Researcher: The target is large ribosomal subunit protein uL29 from Anaplasma, and the binder is an antibody Fv.

Target sequence: MSTVAEMEKKSSKELSERLAALRRDLIEHIFESKSGGVVNAARRSVIKKEIARVLTVLSLRKIRGENV

Starting design: VH: QVQLVQSGGEVKKPGASVKVSCKASGYTFGDHYISWVRQAPGQGLEWMGWIRPSKGTTNYEQKFQGRVTMTTDTSTGTAYMELRSLTSDDTAVYYCARAFTYYDDSDQHNIMDVWGQGTTVTVSS VL: DIQLTQSPDSLAVSLGERATINCKSSQSLFDSYYGIYLLAWYQQKPGQPPKLLIYWASKRYSGVPDRFSGSGSGTDFTLTISSLQAEDVAVYYCQQDKGGSITFGGGTKVDIK

Modelled complex:
Amino acid sequence: MSTVAEMEKKSSKELSERLAALRRDLIEHIFESKSGGVVNAARRSVIKKEIARVLTVLSLRKIRGENV
Amino acid sequence: QVQLVQSGGEVKKPGASVKVSCKASGYTFGDHYISWVRQAPGQGLEWMGWIRPSKGTTNYEQKFQGRVTMTTDTSTGTAYMELRSLTSDDTAVYYCARAFTYYDDSDQHNIMDVWGQGTTVTVSS
Amino acid sequence: DIQLTQSPDSLAVSLGERATINCKSSQSLFDSYYGIYLLAWYQQKPGQPPKLLIYWASKRYSGVPDRFSGSGSGTDFTLTISSLQAEDVAVYYCQQDKGGSITFGGGTKVDIK
Repeated sequence: MSTVAEMEKKSSKELSERLAALRRDLIEHIFESKSGGVVNAARRSVIKKEIARVLTVLSLRKIRGENV
Repeated sequence: QVQLVQSGGEVKKPGASVKVSCKASGYTFGDHYISWVRQAPGQGLEWMGWIRPSKGTTNYEQKFQGRVTMTTDTSTGTAYMELRSLTSDDTAVYYCARAFTYYDDSDQHNIMDVWGQGTTVTVSS
Repeated sequence: DIQLTQSPDSLAVSLGERATINCKSSQSLFDSYYGIYLLAWYQQKPGQPPKLLIYWASKRYSGVPDRFSGSGSGTDFTLTISSLQAEDVAVYYCQQDKGGSITFGGGTKVDIK
């Protein structure tokens, strides 16, 4: 997935759209696993970590007074 | 394979209660909510409420609040719905359904992916 | 409470032709946290329980033929059967779960013309 440095190049609008897409991917994965699909704990962890990175960048921009 | 098997049909008099069972198999019972939905003859679907087996938490539709009790027995993987003070308006097929939710206790995102065969309850005077 | 209005109440469609079913909600069904619409479609054949077809307005459930598709946004949603088969004769229901209380549309009966 993207590094924090690569995320810092994206607009807050782009990051917010990515955040929603990552959250959708996460619940889709959870739904598939609970519906009898294959559980992939490594993929779930990767998605959760990427969500955390996006939220960190957006939070730092708010602290710096940037538009989010 | 995931299956929900309900108890057999019942005939009741007004004022009585009915308790419908729903035995789940083929998945970890605590991983999903159980929703109850009824359908009067020739009518559409009416949601009654759900129960979260892992915590026993329930959410009842306002129309049924005070008349319905939903419970589970996790040792047998069985959900129960009891409806009290029956009237002829309660004549319907009662379904249990396995429901997935994306949030904790306050979540309402209910996708009902596996349904029981239905239990016909007839209330006649 | 969020009301769902389905149209039409019934339709007859020739085998192999397109069937279109509409569902209108009284409020937006958008969940901005997940970027999804909280609308599902169910099929109910005579004497059978409902079966899930579509969730999140447009996502096809596992095992559902690709002739079934869902679309729409906000308050206006559509279920499309691109080439009607004999086994598609059923009543179709939309369902929302955004508000604290789950509601269904009134149903649309699909028959072969």

Where does the antibody sit?

Modeller: On a helical stretch of the target, from Ala20 to Ser35. Hydrophobic Ile27, Ile30 and Phe31 lie among charged Arg23, Arg24, Glu28 and Lys34. The structures are computed, and every effect described comes from a prediction of the interface, not a measurement. Numbering is sequential along each chain, and antibody residues are marked VH or VL.

Researcher: The first round changes VL Tyr37 to Asn, in CDR-L1. What happens?

Modeller: Predicted binding is essentially unchanged. Neither side chain makes steady contact with the target, and the starting design remains the current lead.

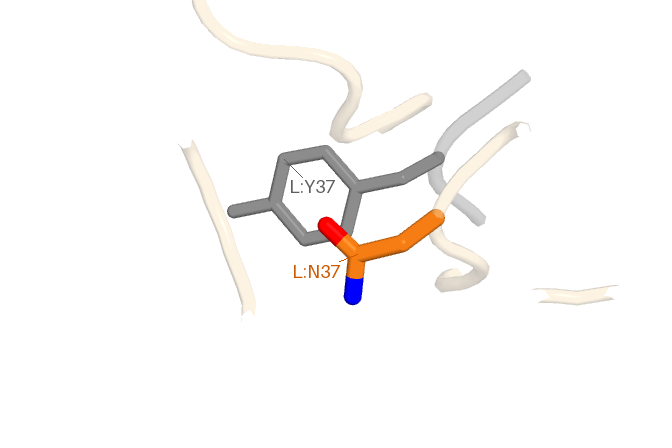
VL Tyr37 to Asn, with the old side chain gray and the new one orange; target residues, blue in close-ups, are too distant to appear here. Throughout, dashed lines are the polar contacts of just the one model drawn; the discussion ignores those that don't recur across predictions.

Researcher: What about VH His32 to Phe, in CDR-H1?

Modeller: The modelled interface improves greatly, and this becomes the current lead. Both rings lie against the target's Lys34. VH Asp31 now packs against that lysine too, while VH Asp113 loses its hydrogen bond to the target's Ser35. A less polar ring may better suit the lysine's hydrocarbon stem.

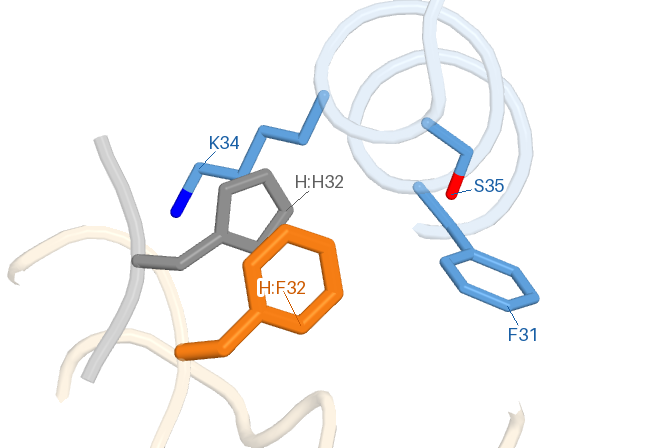
VH His32 to Phe, beside the target's Phe31, Lys34 and Ser35.

Researcher: And VL Tyr34 to Arg together with VL Tyr61 to Trp?

Modeller: Predicted binding is far weaker, with no reliable placement of the antibody. In the current lead, VL Tyr34 in CDR-L1 rests on the target's Arg23 and Ile27, and VL Tyr61 in CDR-L2 on its Phe31. Arginine might repel Arg23, and tryptophan might crowd Phe31, but their effects cannot be separated. Both are discarded.

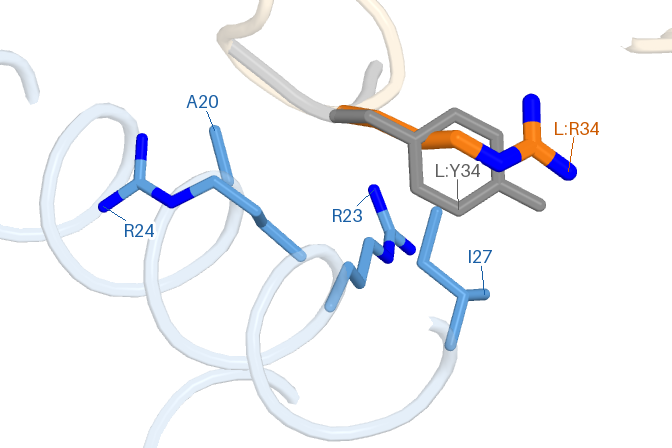
VL Tyr34 to Arg, overlaid on the earlier pose, near the target's Arg23, Arg24 and Ile27.

Researcher: How does VH Tyr102 to Phe fare, in CDR-H3?

Modeller: The modelled interface holds steady. Either ring contacts the target's Ile27, so the hydroxyl appears dispensable. The current lead keeps tyrosine.

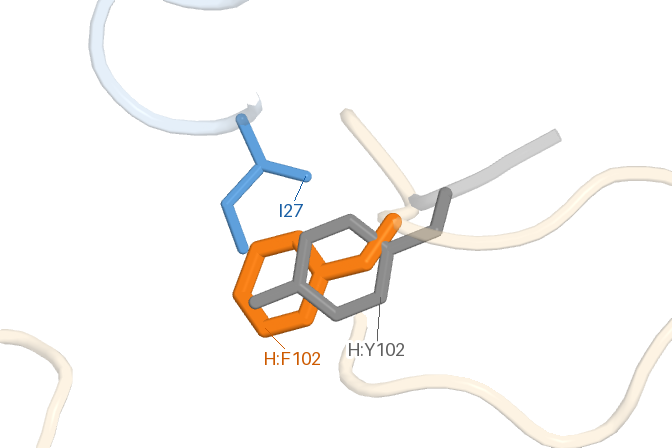
VH Tyr102 to Phe, beside the target's Ile27.

Researcher: Suppose VL Tyr34 goes to Asp and VL Gly35 to Ile.

Modeller: The modelled interface deteriorates severely, leaving the pose uncertain, and neither is kept. Aspartate could complement the target's Arg23, but gives up the ring covering that residue and Ile27. VL Gly35 hydrogen-bonds through its backbone to the target's Arg24, and a branched side chain may distort that arrangement. Either could be responsible.

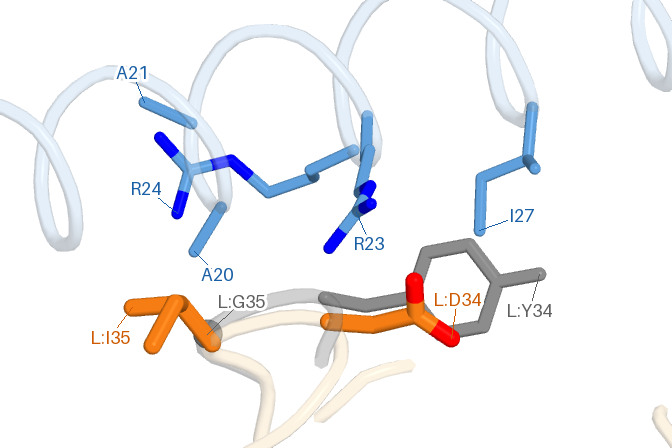
VL Tyr34 to Asp and VL Gly35 to Ile, overlaid on the earlier pose, near the target's Arg23, Arg24 and Ile27.

Researcher: What comes of VH Phe32 to His, with VL Gly99 to Asp in CDR-L3?

Modeller: Much weaker predicted binding, and no dependable pose, so the current lead stands. Restoring histidine undoes the earlier gain beside the target's Lys34. Yet the starting design docks with histidine there, so the aspartate may also contribute, although VL Gly99 has no steady target contact.

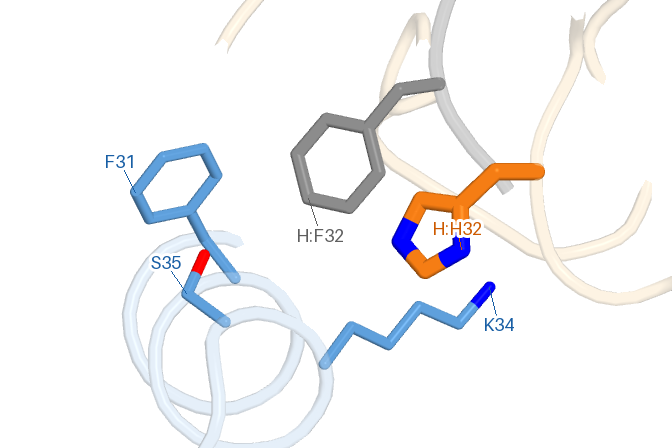
VH Phe32 to His, near the target's Phe31, Lys34 and Ser35.

Researcher: And VH Phe32 to Ser, paired with VH Ile111 to Lys in CDR-H3?

Modeller: Predicted binding is much weaker, and the antibody cannot be placed with confidence. Serine removes the ring lying on the target's Lys34, while lysine puts a charge where isoleucine meets the target's Phe31. Both plausibly spoil nonpolar packing, and the pair is dropped.

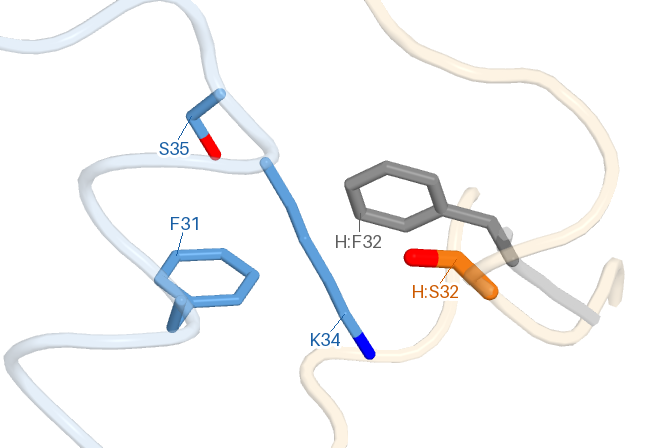
VH Phe32 to Ser, near the target's Phe31, Lys34 and Ser35.

Researcher: What does VL Gly99 to Thr do alone?

Modeller: It leaves predicted binding about the same. Neither residue consistently touches the target. Glycine is apparently not required here, though the current lead retains it.

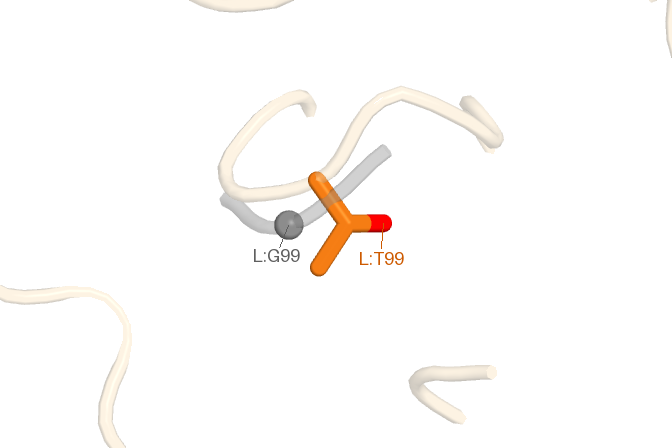
VL Gly99 to Thr, with no target residue near enough to draw.

Researcher: How about VH Tyr33 to Asp in CDR-H1, plus VH Tyr103 to Ser in CDR-H3?

Modeller: Predicted binding is stronger, and both substitutions enter the current lead. Neither position has a steady target contact before or after, so contacts do not explain the gain. Altered loop shape or added negative charge near a basic site might, but neither substitution can be credited alone.

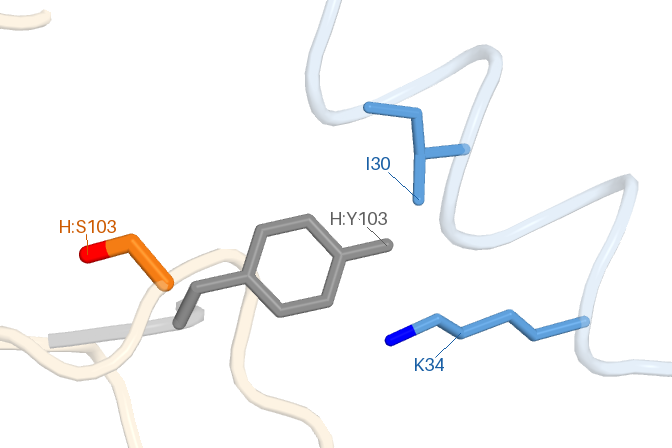
VH Tyr103 to Ser, with the target's Ile30 and Lys34.

Researcher: Now take VH Phe32 to Ile with VL Tyr33 to Phe, in CDR-L1.

Modeller: The modelled interface deteriorates sharply, and both are set aside. In the current lead, VH Phe32 reaches the target's Phe31 as well as Lys34; isoleucine reaches only Lys34. VL Phe33 still lies against the target's Arg23, but lacks tyrosine's hydrogen bond to it. VH Phe100 also trades contact with the target's Ile30 for Ser35. Either substitution, or both, could account for the decline.

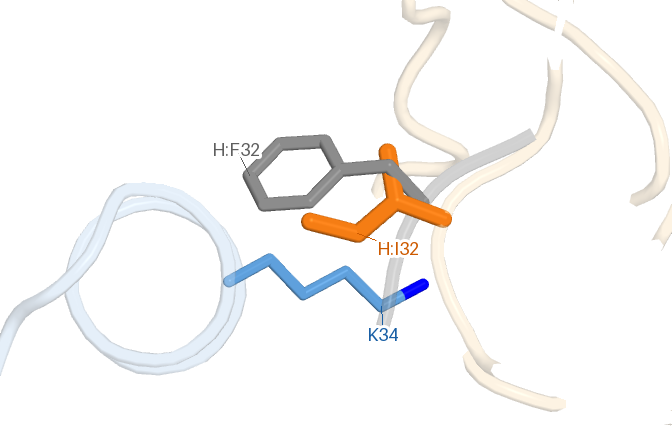
VH Phe32 to Ile, with the old binder overlaid on the new pose, beside the target's Lys34.

Researcher: What follows from VL Ser32 to Tyr, in CDR-L1?

Modeller: Weaker predicted binding, so serine stays. Both residues only graze the target's Ala20, and the contacts offer no explanation. The larger ring may disturb the loop.

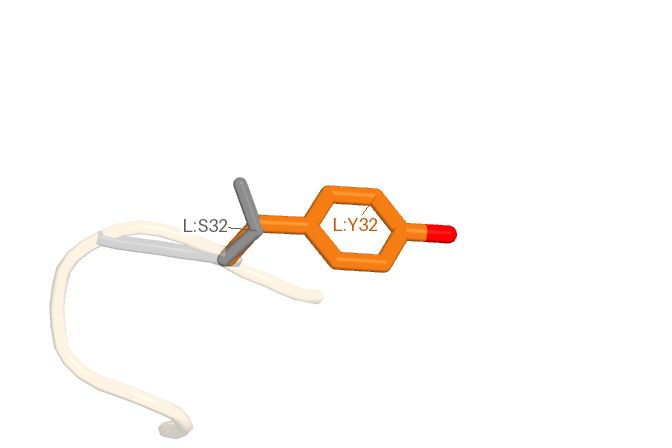
VL Ser32 to Tyr, with no target residue close enough to show.

Researcher: And VL Tyr33 to Asn?

Modeller: The modelled interface deteriorates, and the substitution is not kept. Tyrosine both packs against the target's Arg23 and hydrogen-bonds to it, whereas asparagine merely brushes Arg23 and Ala20. VH Phe32 also loses contact with the target's Phe31. Asparagine can form hydrogen bonds, but probably lacks the necessary reach and flat surface.

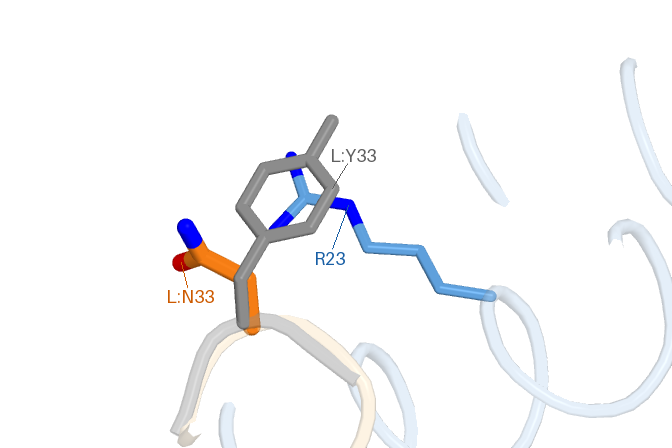
VL Tyr33 to Asn, beside the target's Arg23.

Researcher: What about its neighbour, VL Tyr34 to Phe?

Modeller: Predicted binding hardly moves, and the current lead is unchanged. The ring still covers the target's Arg23 and Ile27. VH Phe100 and VH His109 pick up contact with Ile27, and VH Phe32 shifts from the target's Phe31 to Ser35. With the arginine and aspartate variants, this suggests that the ring matters more than its hydroxyl, though those two came with other substitutions.

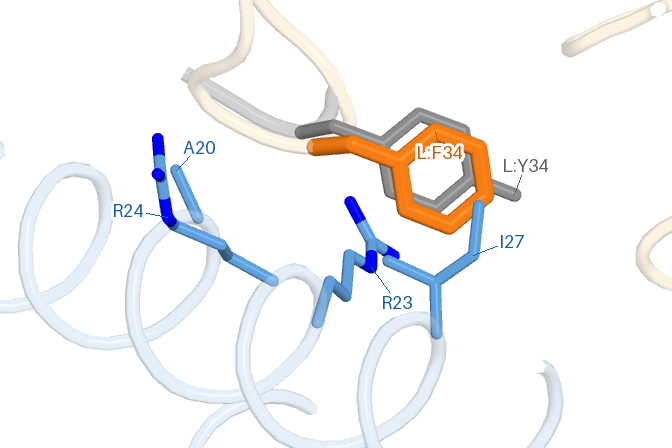
VL Tyr34 to Phe, near the target's Ala20, Arg23, Arg24 and Ile27.

Researcher: How does VH His109 to Ser turn out, in CDR-H3?

Modeller: The modelled interface is comparable. Neither histidine in the current lead nor its replacement steadily engages the target, and histidine stays.

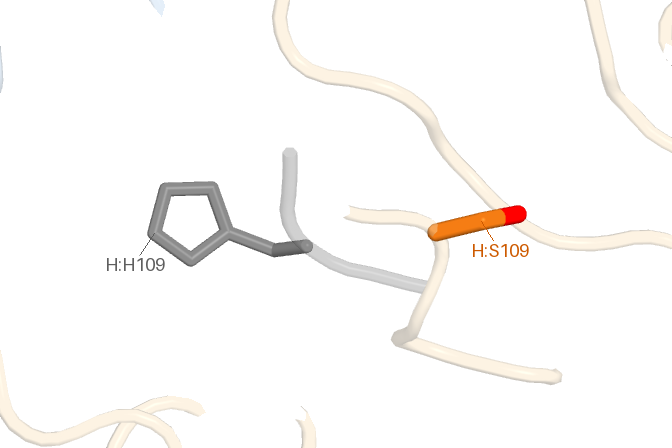
VH His109 to Ser, with the old binder overlaid on the new pose and no target residue in range.

Researcher: And VL Phe30 to Tyr with VL Tyr37 to Asn, both in CDR-L1?

Modeller: The modelled interface improves, making this the current lead. Neither position makes steady target contact in either design, so the effect may be indirect, perhaps through the loop's shape. VL Asn37 alone is neutral in the starting design, which hints at VL Tyr30, but the background differs and the two may act together.

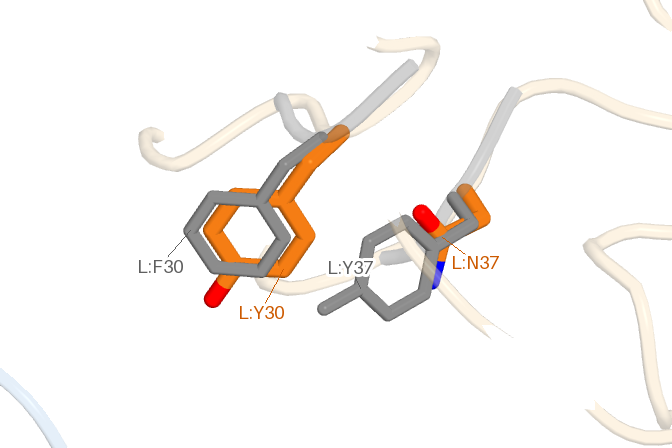
VL Phe30 to Tyr and VL Tyr37 to Asn, with no target residue near enough to draw.

Researcher: Which design is best overall?

Modeller: That one, carrying VH Phe32, Asp33 and Ser103, and VL Tyr30 and Asn37. Its predicted binding is far stronger than the starting design's, with moderate confidence in the interface.

Final design: VH: QVQLVQSGGEVKKPGASVKVSCKASGYTFGDFDISWVRQAPGQGLEWMGWIRPSKGTTNYEQKFQGRVTMTTDTSTGTAYMELRSLTSDDTAVYYCARAFTYSDDSDQHNIMDVWGQGTTVTVSS VL: DIQLTQSPDSLAVSLGERATINCKSSQSLYDSYYGINLLAWYQQKPGQPPKLLIYWASKRYSGVPDRFSGSGSGTDFTLTISSLQAEDVAVYYCQQDKGGSITFGGGTKVDIK

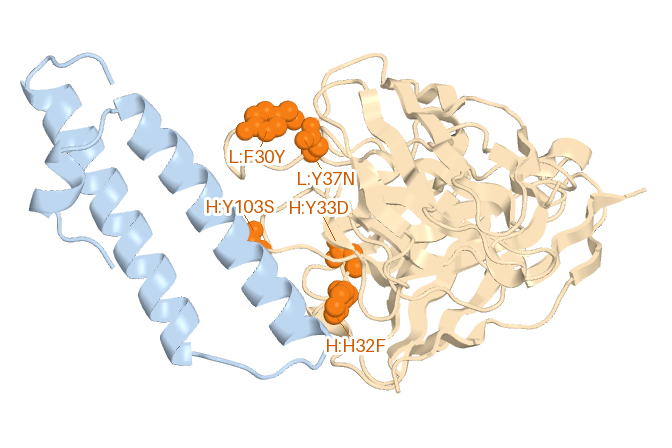
The final complex, with the target pale blue, the binder pale orange and side chains differing from the start as orange spheres.

Researcher: So what does this target want from a binder?

Modeller: The predictions favor largely aromatic packing along the helix, with polar contacts at its charged residues. The target's Phe31 is surrounded by VH Phe32, Phe100, Ile111 and Asp113, and VL Tyr55 and Tyr61. Its Ile27 meets VL Trp56 and rings at VH 102 and VL 34, where tyrosine or phenylalanine serves.

At the target's Lys34, the predictions favor phenylalanine at VH 32, alongside backbone hydrogen bonds from VH Asp31 and Thr101. At its Arg23, they favor tyrosine at VL 33, supplying both a ring and a hydrogen bond. VL Gly35 and Ile36 meet the target's Arg24, and VL Lys59 forms a salt bridge with its Glu28.

Substitutions outside direct contact can help, but the predictions argue against tyrosine at VL 32 and asparagine at VL 33. They also disfavor, on evidence from paired substitutions, replacing the contacting rings or VH Ile111 with small or charged side chains.